The starting design is a nanobody of 119 residues, set against the strands and loops of its target, a periplasmic or secreted lipoprotein.

Target sequence, possibly one domain of the protein: MGRLSGFSYREVTKKLRRAGFEFYRSGKGDHEIWFNLATKHTTTIPHHKTIKEGTLRAILQQAQIPVEDFLNL

Starting nanobody: EVQLVESGGGLVQPGGSLTLSCAASGSIFADFTFAWYRQAPGKKRELVAGIGGQGSTHYMDSVKGRFTISRDNAKNSVYLQMNSLRAEDTAVYYCAAIKPGDGGNEEYWGQGTLVTVSS

The predicted pose of the binder on its target:
Amino acid sequence: MGRLSGFSYREVTKKLRRAGFEFYRSGKGDHEIWFNLATKHTTTIPHHKTIKEGTLRAILQQAQIPVEDFLNL
Amino acid sequence: EVQLVESGGGLVQPGGSLTLSCAASGSIFADFTFAWYRQAPGKKRELVAGIGGQGSTHYMDSVKGRFTISRDNAKNSVYLQMNSLRAEDTAVYYCAAIKPGDGGNEEYWGQGTLVTVSS
């Protein structure tokens, strides 16, 4: 299991809020659009109990959050 | 199309207060995020405060506790209450309406209102 495996939706969104992201609206399917006003970056998060490592890596890349920063949020 | 008109700028002494207003017209939706930015001469434009469609707020560190952003969706208006003003707050203040999207953000900007804090 990598450093980004085993995170829940609740843990991921809590950390994203600490980074300045907020839920903006629902997108396609079960995905949500989250927005950081300070940076104007968006990221898309599936509303699943557990966020797969590959998905979380994509979320952080889109949000432009370094993995190390995310782990310390 | 969204049009934004700022008002309330002016000359004020240090320690004073001003209220900035931003009236939105056109096809404005409650799910827009609104923000105040400012730009001092020779400096980059910086985010001062923002308010989301669901009421969440964000402030830059130097204005926390002194500035308050609010919105009135029925009037399509956004306000910035600025208290305890300092010389460093002198800038042109811009209202922005931002609608985040999958392929990029939809952004609208006002023309700006000048705030001068001077003795």

Nothing here has been measured, as all structures and effects on binding are computed. Residues are numbered sequentially along each chain, without an antibody numbering scheme.

In the binder's CDR1, Asp31 makes a backbone hydrogen bond to target Tyr24, Thr33 rests on target Phe35 and Leu37, and Ala35 meets the same leucine. Framework Leu47 lies against target Leu37 and Ala38. In CDR2, Gln54 touches target Phe23 and Ser56 touches target Glu22. In CDR3, Ile98 and Pro100 cover target Phe35, with the proline also reaching target Tyr24. Asn105 hydrogen bonds to the backbone of target Lys40, and Glu107 forms a salt bridge with its side chain. Each step makes replacements in the best binder so far, called the parent, and is judged against it.

The first step is D31M, at the aspartate whose backbone bonds to target Tyr24. Introducing it into the binder increases its predicted affinity. Met31 keeps the same bond, so the contacts do not explain the gain. The replacement is carried forward.

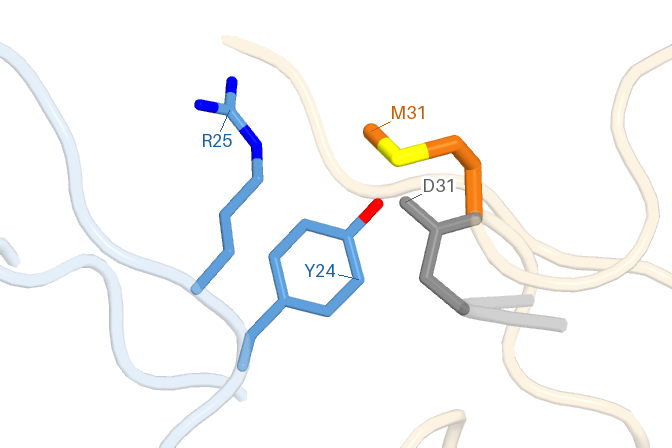
D31M beside target Tyr24 and Arg25, with the old side chain gray, the new one orange and target residues blue. Here and below, any dashes link polar atoms that lie close in one sampled model; the text follows the consensus of the predictions, so the two can differ.

The next step pairs D102P with N105V. Asp102 has no lasting contact, while Asn105 bonds to the backbone of target Lys40. If the binder undergoes both replacements, the complex is expected to form more readily. Val105 lies against target Phe35 and Lys40, Pro100 reaches target Thr42, and Pro102 stays free. Valine may suit the aromatic ring and proline may stiffen the loop, but their shares cannot be separated. Both are kept.

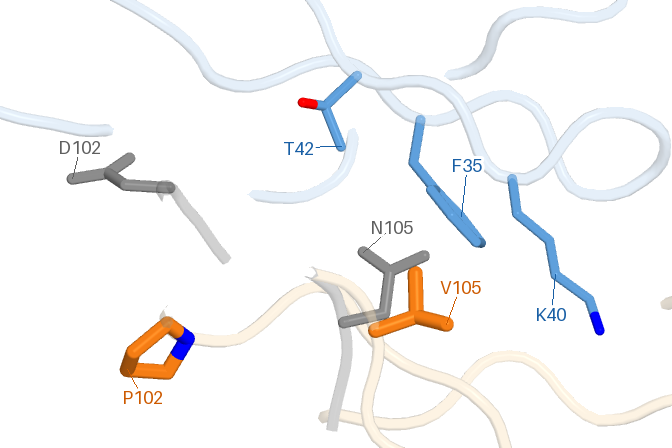
N105V and D102P with target Phe35, Lys40 and Thr42.

T33V and G53L follow. In this parent Thr33 touches target Leu37, and Gly53 has no regular partner. Incorporating the pair is predicted to boost affinity. Val33 sits on target Tyr24 and Phe35, and Leu53 also covers that tyrosine. Pro100 leaves target Thr42, while Gly101 and Pro102 gain backbone hydrogen bonds to target Thr42 and Gln62, respectively. Burying the rings under nonpolar side chains is a likely benefit, and this variant becomes the parent.

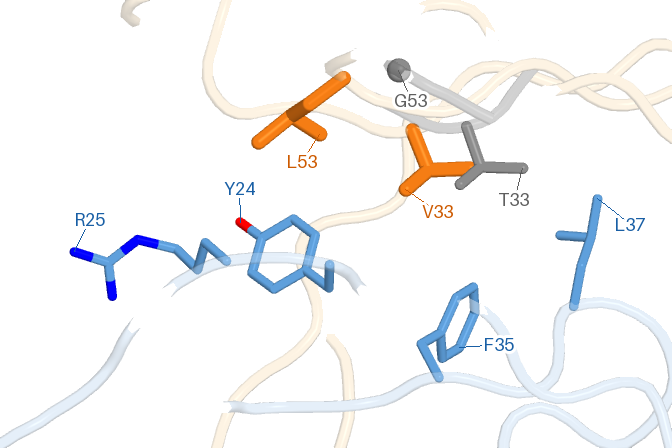
T33V and G53L with target Tyr24, Arg25, Phe35 and Leu37.

The fourth step combines V33M, at the valine on those two rings, with S56K, at a serine now without a stable contact. Once they are made, the modelled interaction is severely undermined. Met33 spans both rings and target Leu37, whose backbone bonds to binder Tyr37, but the CDR3 bonds to target Thr42 and Gln62 disappear. Lys56 touches target Glu22 and comes close to the positive target Arg17. Crowding, charge repulsion or both may be responsible. The parent stands.

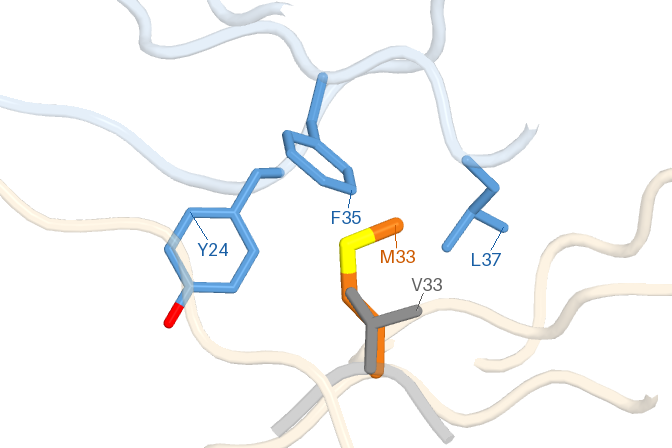
V33M with target Tyr24, Phe35 and Leu37.

H58K replaces a histidine that has no consistent contact. Introducing it leaves predicted affinity essentially unchanged. Lys58 bonds to the backbone of target Gly20 and Ile98 meets target Lys40, while Leu47 leaves target Ala38. The new hydrogen bond may only repay the cost of displacing water. The parent keeps its histidine.

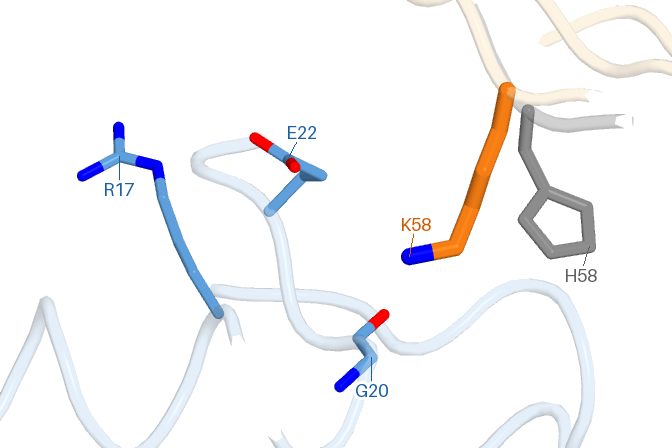
H58K with target Arg17, Gly20 and Glu22.

G104R alters a CDR3 glycine that grazes target Thr42. With this replacement, the complex is expected to form about as readily as before. Arg104 finds no lasting partner, which suggests that it faces solvent, and the bond from Pro102 to target Gln62 is lost at no evident cost. The arginine is not retained.

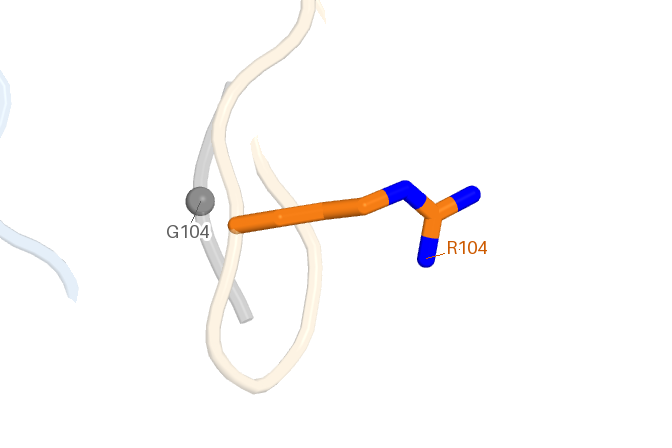
G104R, with no target residue near enough to be drawn.

G52N adds a side chain at a CDR2 glycine with no firm contact. Incorporating it boosts computed affinity. Asn52 hydrogen bonds to target Glu22, although Leu47 slips off target Ala38. An amide is a good donor to a carboxylate, so the new bond is the likely reason for the gain. Asn52 joins the parent.

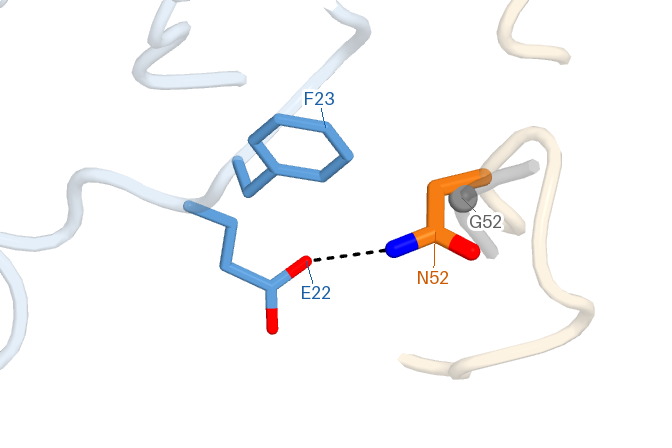
G52N with target Glu22 and Phe23.

The eighth step makes V33G, L53N and E107A. Val33 covers target Tyr24 and Phe35, Leu53 shares the tyrosine, and Glu107 pairs with target Lys40. Once all three are made, the predicted interaction is greatly weakened. The binder can no longer be placed reliably, so no new contacts can be read. Removing nonpolar cover and a salt bridge together probably takes away too much support. The variant is discarded.

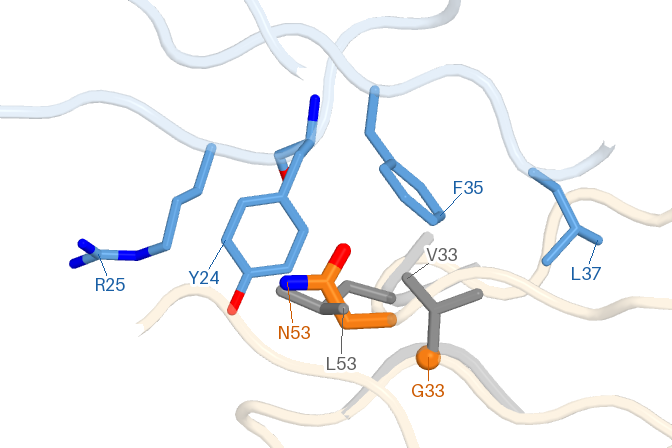
V33G and L53N laid onto the parent's pose, with target Tyr24, Arg25, Phe35 and Leu37.

H58K now returns with I98Y and G101Y. In this parent His58 hydrogen bonds to target Glu22, Ile98 touches target Phe35, and Gly101 makes a backbone bond to target Thr42. Introducing the three increases predicted affinity. Lys58 forms a salt bridge with target Glu22 and bonds to the backbone of target Gly20. Tyr98 spreads over target Phe35, Leu37 and Lys40, hydrogen bonding to the lysine. Tyr101 only brushes target Thr42, whose bond passes to Gly104, and Pro102 loses its bond to target Gln62. The broad reach of Tyr98 is a plausible cause, though it is not tested alone. All three are carried forward.

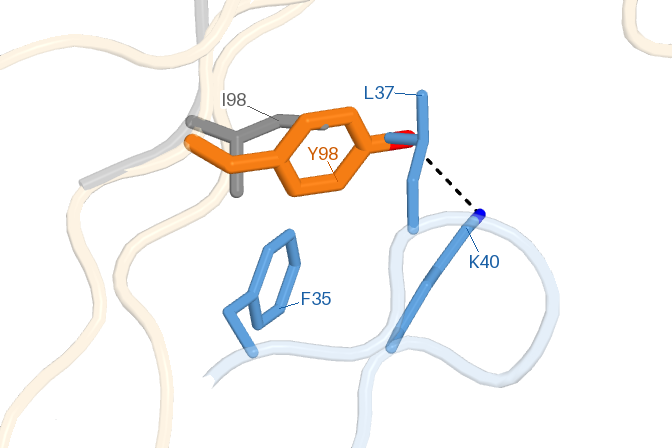
I98Y with target Phe35, Leu37 and Lys40.

K58R exchanges the lysine that engages target Gly20 and Glu22. If the binder undergoes this replacement, the complex is predicted to form about as readily. Arg58 keeps the salt bridge and trades the backbone bond for contact with target Leu37. Either positive side chain seems to serve, and lysine stays.

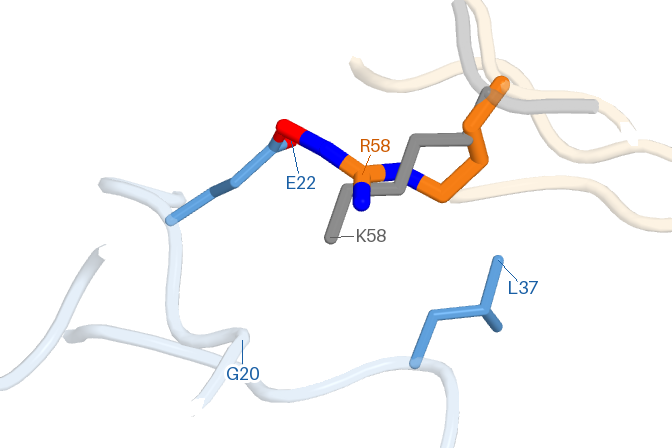
K58R with target Gly20, Glu22 and Leu37.

Next come L53I and P102S. Leu53 rests on target Tyr24, and Pro102 by now lies against target Ile33 and Thr44. Incorporating both is not expected to alter affinity appreciably. Ile53 still covers the tyrosine, while Ser102 only skims the proline's partners, suggesting that those contacts contribute little. The parent is unchanged.

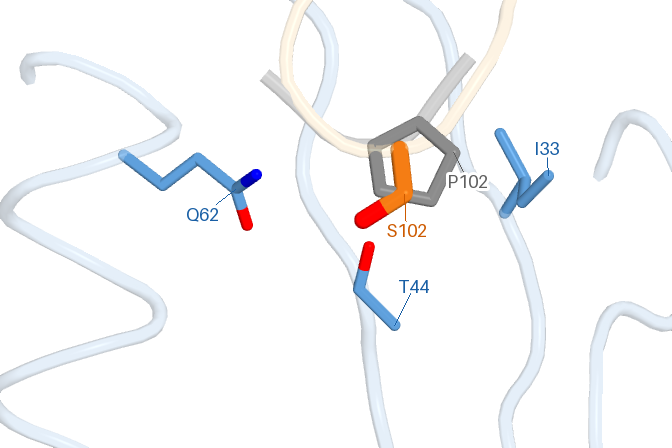
P102S with target Ile33, Thr44 and Gln62.

P100M replaces the proline lying on target Tyr24 and Phe35. Once it is made, the computed interaction is undermined. Met100 keeps both contacts, adds a backbone bond to target Tyr24 and reaches target Thr42, and binder Tyr37 bonds to target Lys40. However, Gly104 loses its bond to target Thr42. Proline probably holds the loop in a shape worth more than the added contacts, and it is retained.

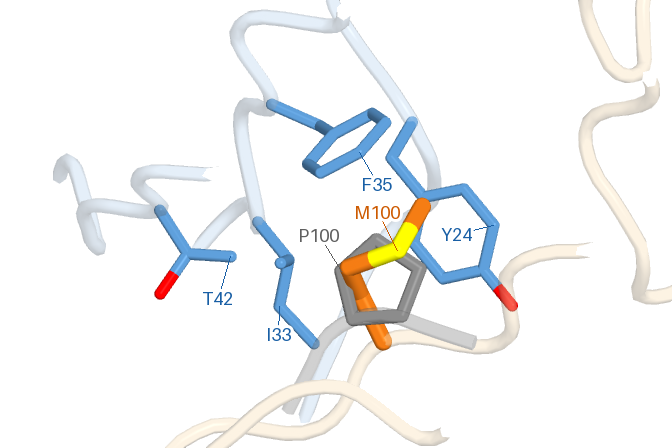
P100M with target Tyr24, Ile33, Phe35 and Thr42.

The following step joins M31T and Q54W. Met31 has its backbone bond to target Tyr24 and now touches target Arg25, while Gln54 bonds to that tyrosine's backbone. Introducing the pair leaves modelled affinity about the same. Both bonds survive, Trp54 meets target Phe23, and Ser56 bonds to target Glu22, but the arginine contact and the Lys58 salt bridge are lost. Gains and losses may cancel, and neither replacement is kept.

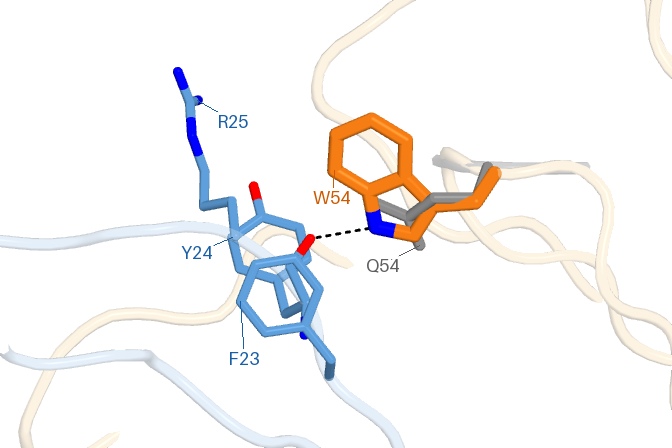
Q54W with target Phe23, Tyr24 and Arg25.

V33I adds one carbon to the valine on target Tyr24 and Phe35. After this replacement, the complex is expected to form about as readily as the parent's. Ile33 touches the same rings, so the site appears to accept either branched nonpolar residue. Valine remains.

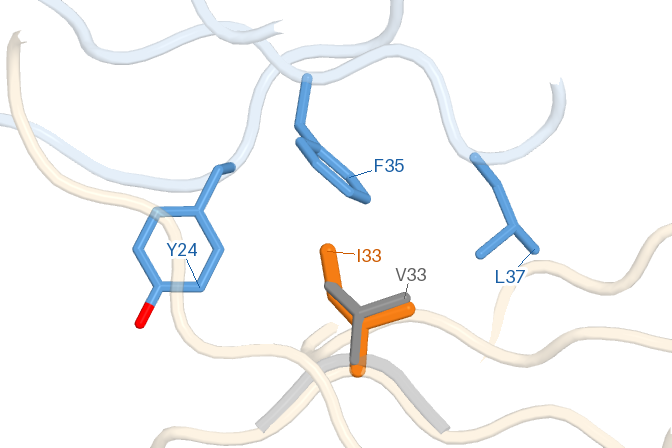
V33I with target Tyr24, Phe35 and Leu37.

N52P, K58F and G104T are then made together. Asn52 and Lys58 engage target Glu22, the lysine also bonds to target Gly20, and Gly104 bonds to target Thr42. Incorporating them is predicted to reduce affinity. Pro52 and Phe58 find no stable partners, and Gln54 loses its bond to target Tyr24. Thr104 merely grazes target Thr42, which bonds to the backbone at Tyr101 and Gly103 instead. Depriving the glutamate of its polar partners is a likely cost, although no replacement is isolated. The set is dropped.

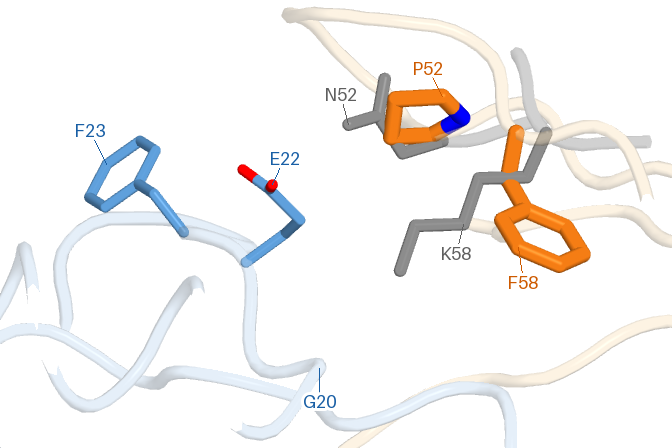
K58F and N52P with target Gly20, Glu22 and Phe23.

Another step makes Q54M, Y98D and P100L. Gln54 bonds to the backbone of target Tyr24, Tyr98 spans target Phe35, Leu37 and Lys40, and Pro100 covers target Tyr24 and Phe35. Once these are made, the predicted interaction is sharply weakened. Met54 touches target Phe23, Asp98 pairs with target Lys40 but leaves the leucine, and Leu100 extends to target Ile33 and Thr42. Meanwhile Glu107 loses its salt bridge, and Asn52 and Gly104 lose their hydrogen bonds. A charge beside a nonpolar patch and a loosened loop could each contribute. The parent stands.

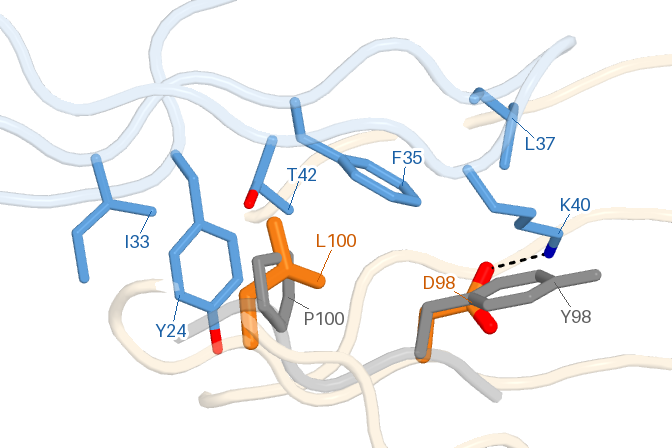
P100L and Y98D with target Tyr24, Ile33, Phe35, Leu37, Lys40 and Thr42.

V105W and E107Q change the valine on target Phe35 and the glutamate paired with target Lys40. Introducing them decreases computed affinity. Trp105 lies on the lysine instead of the ring, and neutral Gln107 hardly reaches that lysine. The backbone bonding to target Thr42 shifts from Gly104 to Tyr101 and Gly103, and Lys58 sits less closely on target Glu22. The lost charge pair or the added bulk may explain the result. Neither is adopted.

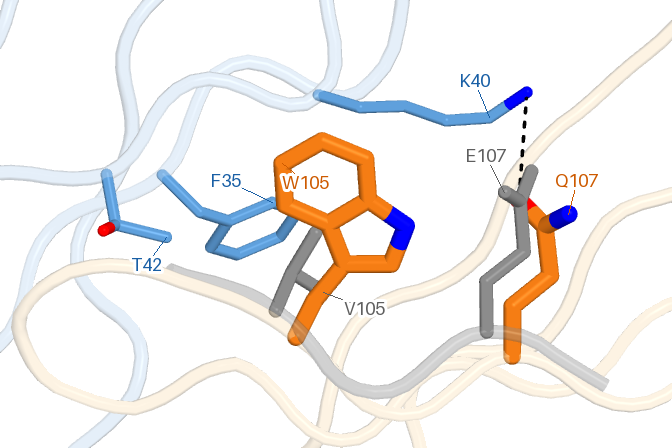
V105W and E107Q with target Phe35, Lys40 and Thr42.

A35L is tried with G104T. Binder Ala35 touches target Leu37, and Gly104 bonds to target Thr42. If the binder undergoes both replacements, the complex is expected to form far less readily. Leu35 and Val33 contact target Leu37, but Leu47 and Tyr98 lose it. The hydrogen bond to target Lys40 passes from Tyr98 to binder Tyr37, and that to target Thr42 passes to Tyr101. The larger residue at position 35 may displace its neighbors, though Thr104 may share the blame. Both are rejected.

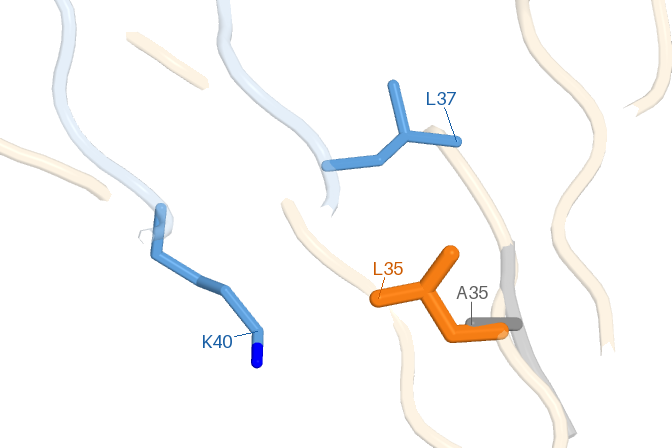
A35L with target Leu37 and Lys40.

The best design is therefore the parent made in the ninth step, which is predicted to bind far better than the start and has a confidently modelled interface. It carries D31M, T33V, G52N, G53L, H58K, I98Y, G101Y, D102P and N105V.

Final nanobody: EVQLVESGGGLVQPGGSLTLSCAASGSIFAMFVFAWYRQAPGKKRELVAGINLQGSTKYMDSVKGRFTISRDNAKNSVYLQMNSLRAEDTAVYYCAAYKPYPGGVEEYWGQGTLVTVSS

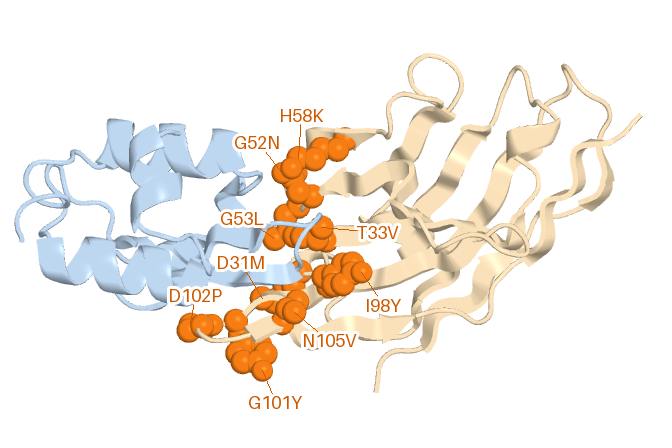
The final complex, with the target pale blue, the binder pale orange and side chains that differ from the start as orange spheres.

The predictions favor a binder that covers target Tyr24, Phe35 and Leu37 with well fitted, largely nonpolar side chains. On the binder, this means valine or isoleucine at 33, leucine or isoleucine at 53, alanine at 35, tyrosine at 98, proline at 100 and valine at 105. Around that core they favor polar partners: Asn52 and a positive residue at 58 for target Glu22, Glu107 for target Lys40, and CDR3 backbone bonding to target Thr42. Methionine is preferred to aspartate at binder position 31, for reasons the contacts leave open.

The clearest thing to avoid is giving up Pro100, since methionine alone lowers predicted affinity despite touching more of the target. The other cautions come from combined replacements and are less certain. They include glycine or methionine at 33, extra bulk at 35 or 105, threonine at 104, aspartate at 98, a positive charge at 56 near target Arg17, and removing the partners of target Glu22 or Lys40.